User: The target is a thioredoxin domain-containing protein from Pirellulaceae: MTGLAAGILLQMALLTTSAQPYDQALTSAKADGQPLLVLIGADWCPGCRTMKHSVLAGMEQGGRLKDVNYAVIDADRDAALARQMMRGNSIPQVIVFSKTADGWHREQVTGAVSEGHVQGMLARATAAAKKSTEPAAQPATEVASKTDSQ
My starting minibinder is: DPEAEEFALEIAATQSFLTQLEATAPLLEEIKEEDPELYEELKDYRRRLREESRRLFEIYNNGGDPEEFRRRLAEFQRLRAEYERKLEEWARQQ

In silico complex, binder last:
């Protein structure tokens, strides 16, 4: 209990902000089909603190992230990972992914953005994911109109 | 390209996992004292995971065969799951 409990307790303490390491958040997103929200930032960065501690924290308090897998990448502590995920050199960056039938939906923005902007990104990601879970009947070779072959 | 995007996400996850692997190295020292046999198993898993991740990075960076990438990714993910399961099992007994 102590080793796993210590690891779990550490993870639970870190989850006071809901954030997970990126690999765990991706695993969860693949399993539950919910969007994956990634914040890339650093502690010294004012816009990054605004995103983490005001915008996203406010969304979390409002229950708007409970169906979202959320990860924070520290550009200093995880420089290699940050380089792989960033577009350009400026932080913060916000990325939203969702699993689709043929791949992954991805939308990315550089700079601090409003809660409304993040909500829009999440809504589009959710819509993309729903399209991938639609029954075969709709995308089937014979969407009713297509079976007309006429 | 949807396939390229999928591979990019998985390569980033592989990098993220390797970072976590290095961060948990001190835990292995605790395990060594309490369960030397498990310690040797976990060491072997970690070596194999590093080797498989290098092969994934190589295929990805060189634009290699997507089918080979998927095959090796599945092997990496299976190996990772086995490693994590053993670590969880030990933790539950503590």
């Amino acid at each position: 209990m102590t080793g796993l409990a210590a690891g779990i307790l550490l993870q639970m303490a870190l989850l006071t902000t809901s954030a997970q390491p990126y690999d765990q958040a991706l695993t969860s997103a693949k399993a539950d089909g919910q969007p994956l929200l990634v914040l890339i930032g650093a502690d010294w960065c004012p816009g990054c603190r605004t995103m983490k501690h005001s915008v996203l924290a406010g969304m979390e308090q409002g229950g708007r992230l409970k169906d979202v897998n959320y990860a924070v990448i520290d550009a200093d502590r995880d420089a290699a990972l940050a380089r792989q995920m960033m577009r350009g050199n400026s932080i913060p960056q916000v990325i939203v992914f969702s699993k689709t039938a043929d791949g992954w939906h991805r939308e990315q923005v550089t700079g601090a953005v409003s809660e409304g902007h993040v909500q829009g990104m999440l809504a589009r990601a959710t819509a993309a994911a729903k399209k991938s879970t639609e029954p075969a009947a709709q995308p089937a070779t014979e969407v009713a109109s297509k079976t007309d072959s006429q | 390209d949807p396939e390229a995007e999928e591979f990019a996400l998985e390569i980033a996850a592989t990098q993220s996992f390797l970072t976590q692997l290095e961060a948990t190295a001190p835990l292995l020292e605790e395990i060594k004292e309490e369960d030397p046999e498990l310690y040797e198993e976990l060491k072997d898993y970690r070596r194999r995971l590093r080797e498989e991740s290098r092969r994934l990075f190589e295929i990805y960076n060189n634009g290699g065969d997507p089918e080979e990438f998927r095959r090796r990714l599945a092997e990496f993910q299976r190996l990772r799951a086995e490693y994590e399961r053993k670590l969880e099992e030990w933790a539950r007994q503590q």
Where do they meet?

Reply: Mostly along the binder's first helix. Binder L9 lies against target L26, F97 and W104, while binder S16 hydrogen-bonds to target D23. Binder E5, E10 and R80 form salt bridges with target R106, K30 and D23, respectively. All structures and binding effects here are computed estimates, not measurements.

User: Would T24A be a gain or a loss for binding?

Reply: A large predicted gain. Neither side chain holds a steady target contact, so contacts don't explain it, though alanine may stabilize the first helix. This variant becomes the template, our best design so far.

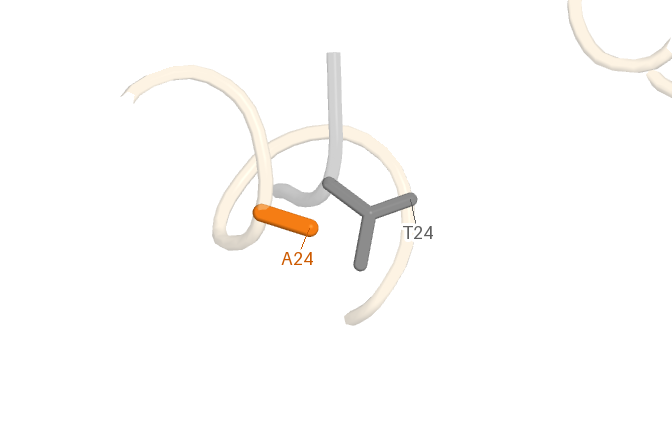
T24A, with old side chains gray, new ones orange and target residues blue throughout, though none is close enough to appear here. Dashes in these pictures mark polar contacts in a single prediction; the description keeps to bonds found in a majority of the models.

User: Quick question: does E5M+I11V+A12G+Y83F make it bind better?

Reply: Yes, predicted binding goes up. M5 rests against target W104 and R106, which E5 only grazes in the template. G12 gives up alanine's packing on target Y22, and binder A8 gains a backbone hydrogen bond to target Q84. V11 and F83 change little. No edit can be credited alone, and all four enter the template.

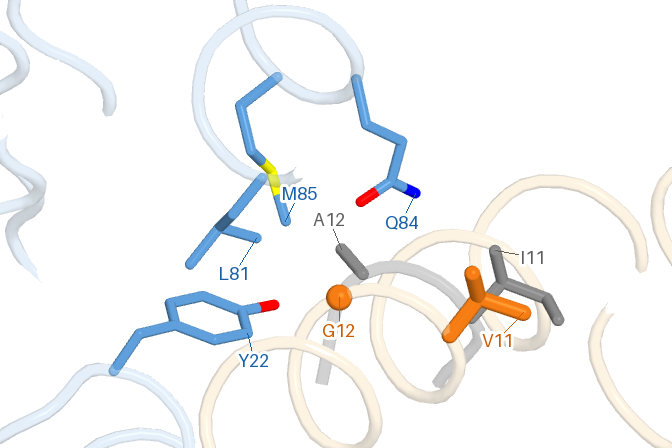
A12G and I11V beside target Y22, L81, Q84 and M85.

User: Could F7L+G12I+S16Q+Q20W weaken the interaction?

Reply: Yes, it likely weakens it greatly, and no reliable pose emerges. Binder S16 and Q20 both hydrogen-bond to target D23 in the template, and larger replacements may disrupt that arrangement.

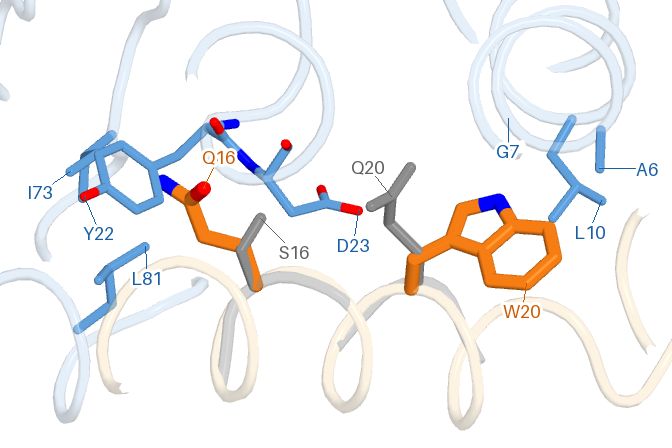
S16Q and Q20W overlaid on the template's pose, near target Y22, D23 and L81.

User: Does M5E+Q15S+D35N reduce affinity?

Reply: Yes, it reduces predicted affinity. E5 forms a salt bridge with target R106 but loses methionine's packing, and the shorter S15 gives up most contact with target A80 and L81. N35 has no steady partner. Lost packing plausibly outweighs the new charge pair.

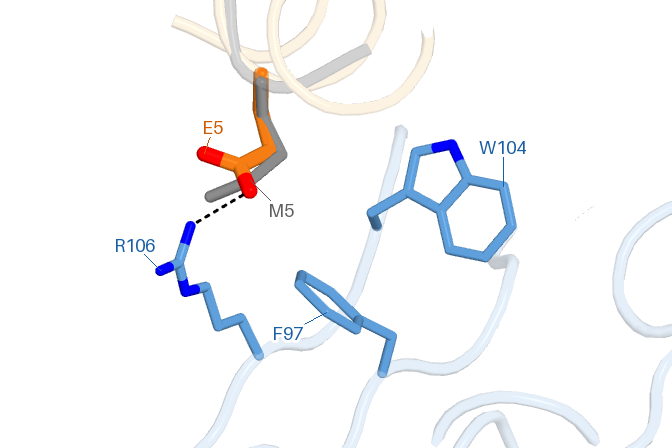
M5E beside target F97, W104 and R106.

User: Should I expect T19S+Y60F+Q77Y to boost binding?

Reply: Yes, a boost is likely. S19 keeps the hydrogen bond to target D78 with less bulk, while F60 and Y77 make little or no contact. The pose shifts, settling binder V11 onto target Q84 and lifting binder A13 off target Y22. Which edit helps is unclear; all three join the template.

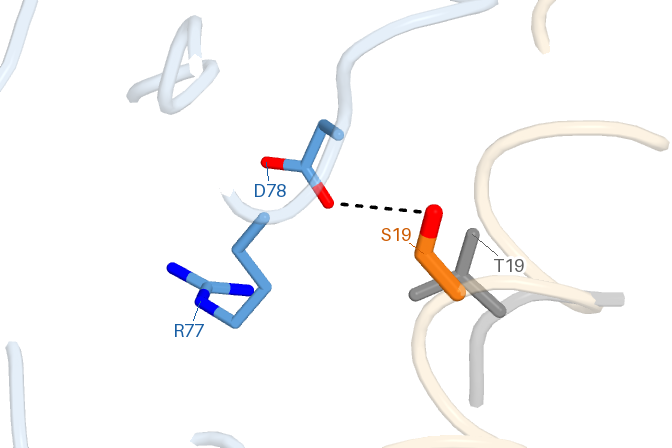
T19S beside target R77 and D78.

User: Any binding benefit from V11K+S16R+L87A?

Reply: None. It's a severe predicted liability, with no dependable placement. Arginine could in principle pair with target D23, but may be too long for serine's spot against the target backbone. K11 also replaces the valine resting on target Q84.

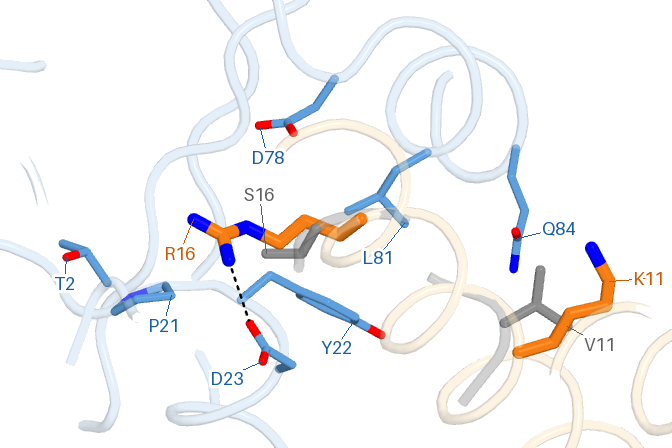
S16R and V11K near target Y22, D23, D78 and Q84.

User: Is E6S+L9K+E10R a gain or a loss?

Reply: A large predicted loss, leaving the binding mode uncertain. It removes the glutamates that pair with target K99 and K30, and puts a charge where binder L9 meets the hydrophobic target residues L26, F97 and W104. Any of these could hurt.

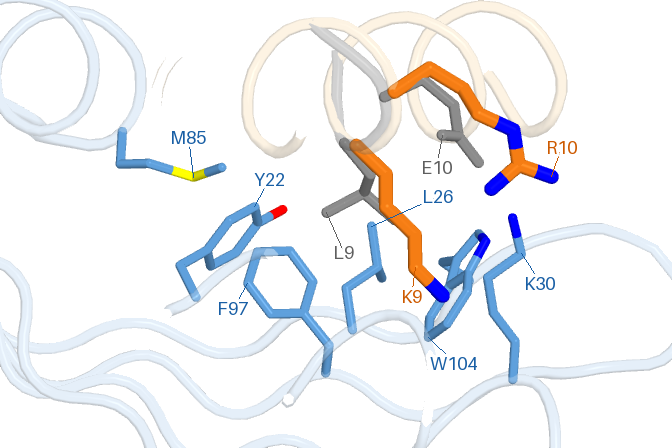
L9K and E10R overlaid on the template's pose, near target L26, K30, F97 and W104.

User: Does S19N make it bind better?

Reply: No, it is predicted to bind worse. Asparagine still hydrogen-bonds to target D78, but binder Q15 loses its packing on target A80 and L81. The larger side chain may nudge this stretch of helix away.

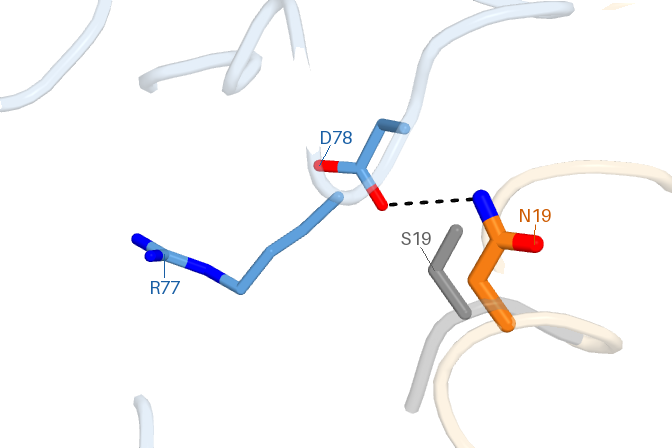
S19N beside target R77 and D78.

User: Could F17H+S19A+R80Y+E84Q weaken the interaction?

Reply: Yes, a steep decline is expected. H17 gains contact with target D23, but Y80 loses the salt bridge to it, and A19 cannot hydrogen-bond to target D78. Binder S16 also loses its bond to the backbone of target Y22. These polar losses probably matter more than the peripheral Q84 on the binder.

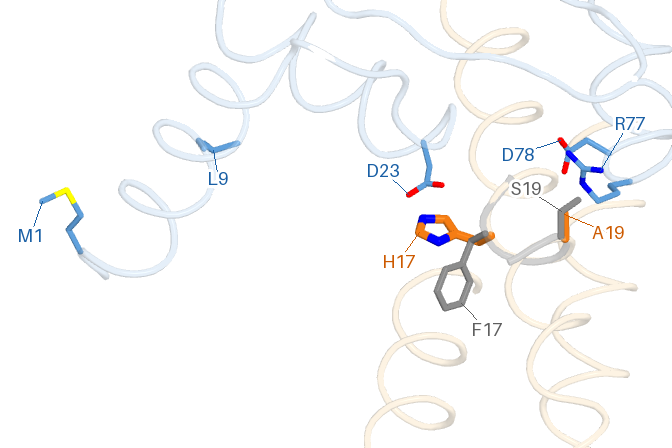
F17H and S19A near target L9, D23, R77 and D78.

User: Does M5R reduce affinity?

Reply: Yes, predicted affinity falls sharply, and no trustworthy pose remains. Methionine offers a neutral, flexible surface to target W104 and R106. Arginine brings positive charge toward R106, so repulsion is a reasonable explanation.

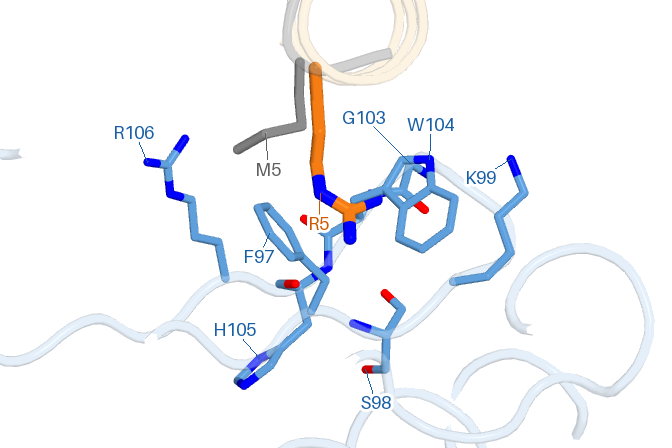
M5R overlaid on the template's pose, near target K99, W104 and R106.

User: Should I expect A8F+G12L+S16D+E88A to boost binding?

Reply: No, expect a large decline. F8 and L12 add packing around target Q84, but binder V11 and Q15 lose theirs. D16 keeps the bonds to the target backbone while placing negative charge near target D23 and D78. Repulsion and crowding may both contribute.

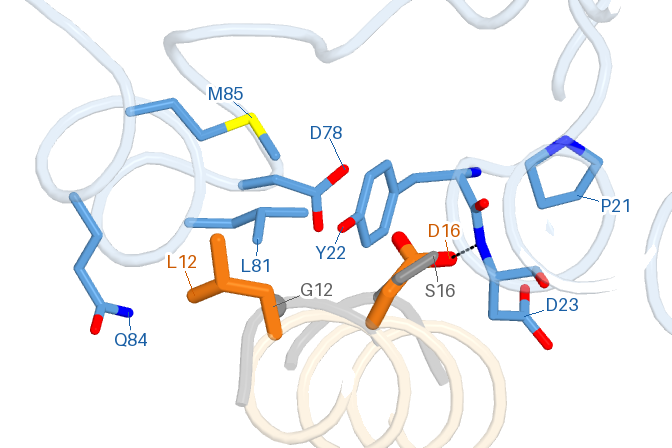
S16D and G12L among target Y22, D23, D78, L81 and M85.

User: Any benefit from L9F+L27M+E88D?

Reply: None. The predicted penalty is heavy and the docking unresolved. Phenylalanine is hydrophobic but may not fit leucine's place against target L26, F97 and W104. Binder L27's contact with target M12 is also at stake, so the cause stays open.

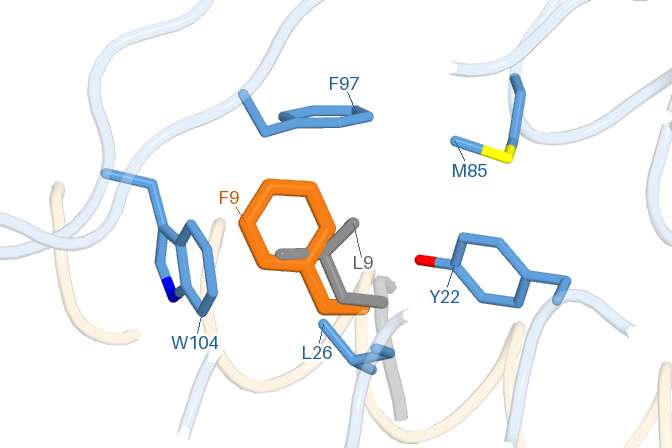
L9F near target Y22, L26, F97 and W104.

User: Would E6Q be a gain or a loss?

Reply: A predicted loss. Glutamine keeps the hydrogen bond to target W104 but loses the salt bridge to target K99, and binder V11 slips off target Q84. With shape nearly unchanged, the charge seems to matter.

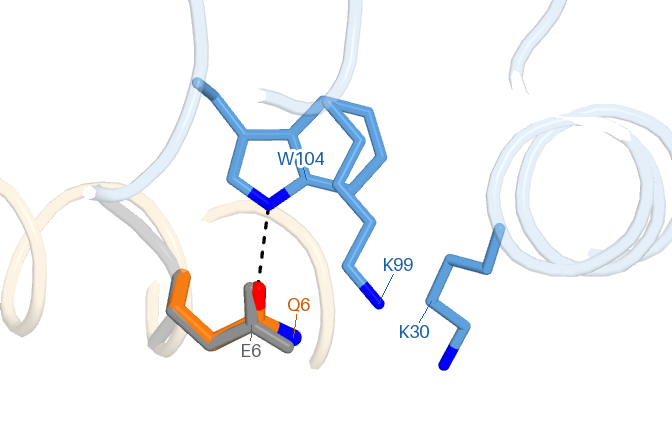
E6Q near target K30, K99 and W104.

User: Quick question: does P2L+S16A+S19D+R80D improve binding?

Reply: No, modelled binding is far worse, without a credible pose. A16 lacks serine's hydroxyl, while D19 and D80 put acids where the template bonds to target D78 and D23, probably turning attraction into repulsion. L2 also replaces the proline touching target D102.

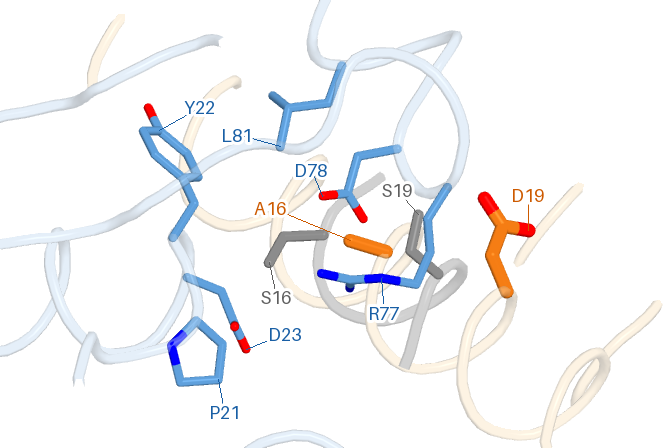
S16A and S19D overlaid on the template's pose, near target Y22, D23 and D78.

User: Could M5I+L9I+Q20L+R80M weaken the interaction?

Reply: Yes, it likely weakens it severely, and the complex cannot be placed reliably. L20 and M80 cannot supply the polar bonds to target D23. The isoleucines branch close to the backbone and may fit poorly around target W104.

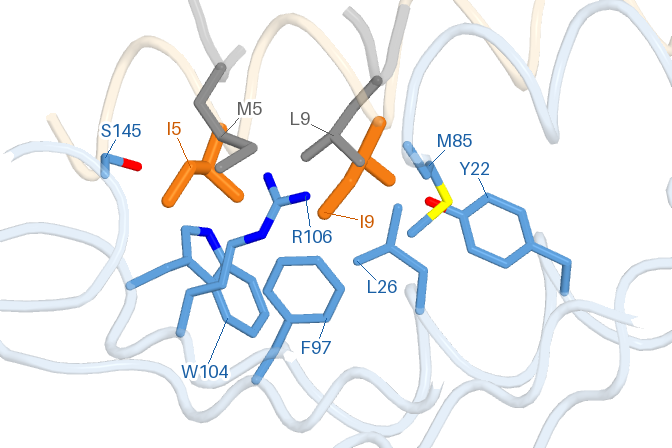
L9I and M5I near target L26, F97, W104 and R106.

User: Does E6K+F17Y+E88D reduce affinity?

Reply: Yes, predicted affinity drops steeply, with no settled pose. Binder F17 and E88 only brush the target in the template, so the likeliest cause is K6, which reverses the charge facing target K99.

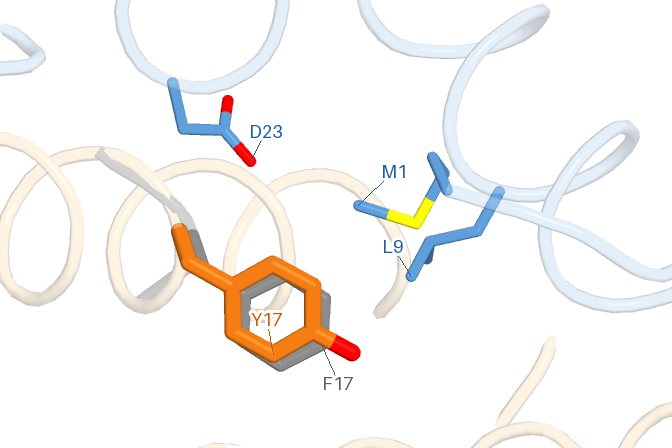
F17Y overlaid on the template's pose, near target M1, L9 and D23.

User: Should I expect S16I to boost binding?

Reply: No, expect a large decline. Isoleucine packs against target Y22, D23, D78 and L81, but serine's hydrogen bonds vanish. The pose shifts, and binder M5 and A13 gain packing while binder V11 and Q15 lose it. Extra hydrophobic contact apparently cannot replace that small polar anchor.

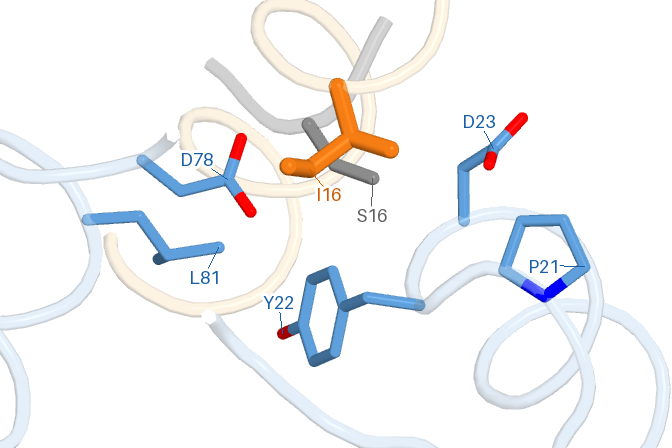
S16I among target Y22, D23, D78 and L81.

User: Any benefit from A8Y+S16T+F60Y?

Reply: None. It's a major predicted liability. Y8 adds hydrogen bonds to target Q84 and R106, but T16 loses serine's bonds despite keeping a hydroxyl. Binder S19 also lets go of target D78. Threonine's methyl or tyrosine's bulk may displace the helix.

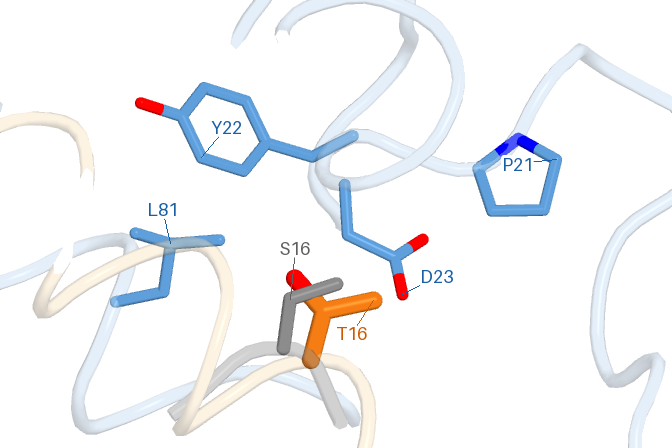
S16T near target P21, Y22, D23 and L81.

User: Which design comes out best, and what does this target want?

Reply: The template carrying T24A, E5M+I11V+A12G+Y83F and T19S+Y60F+Q77Y. Its modelled interface is confident, and its predicted binding is far better than the start's: DPEAMEFALEVGATQSFLSQLEAAAPLLEEIKEEDPELYEELKDYRRRLREESRRLFEIFNNGGDPEEFRRRLAEFYRLRAEFERKLEEWARQQ

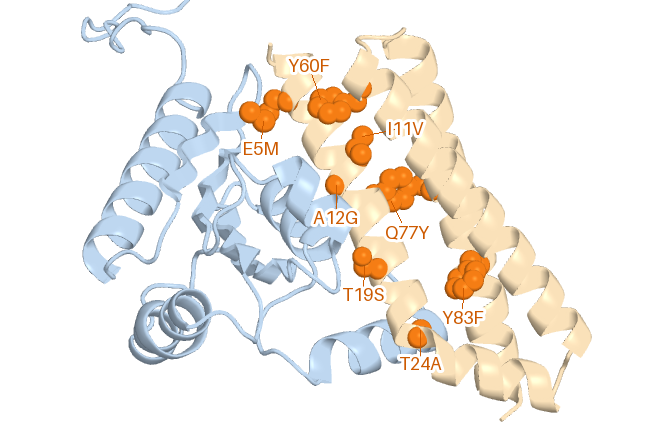
The final complex, with the target pale blue, the binder pale orange and side chains changed from the start as orange spheres.

The predictions favor a closely fitting first helix with hydrophobic and polar anchors. On the hydrophobic side, binder M5 and L9 cover the surface around target W104, and binder E6 and E10 pair with nearby target K99 and K30. Further along, binder S16 bonds to target D23 and the adjoining backbone, supported by binder Q20 and R80, while binder S19 reaches target D78. Binder V11 and Q15 lie against target Q84, A80 and L81, contacts that many weaker variants lose.

Single edits give the clearest predicted preferences in the binder: alanine over threonine at 24, methionine over arginine at 5, glutamate over glutamine at 6, and serine over isoleucine at 16 and over asparagine at 19. Combined edits suggest, less firmly, keeping L9 and staying small at 8 and 12. The predictions disfavor positive charge facing target K99 or R106, acids facing target D23 or D78, and bulk that adds contacts at the expense of the serines' hydrogen bonds.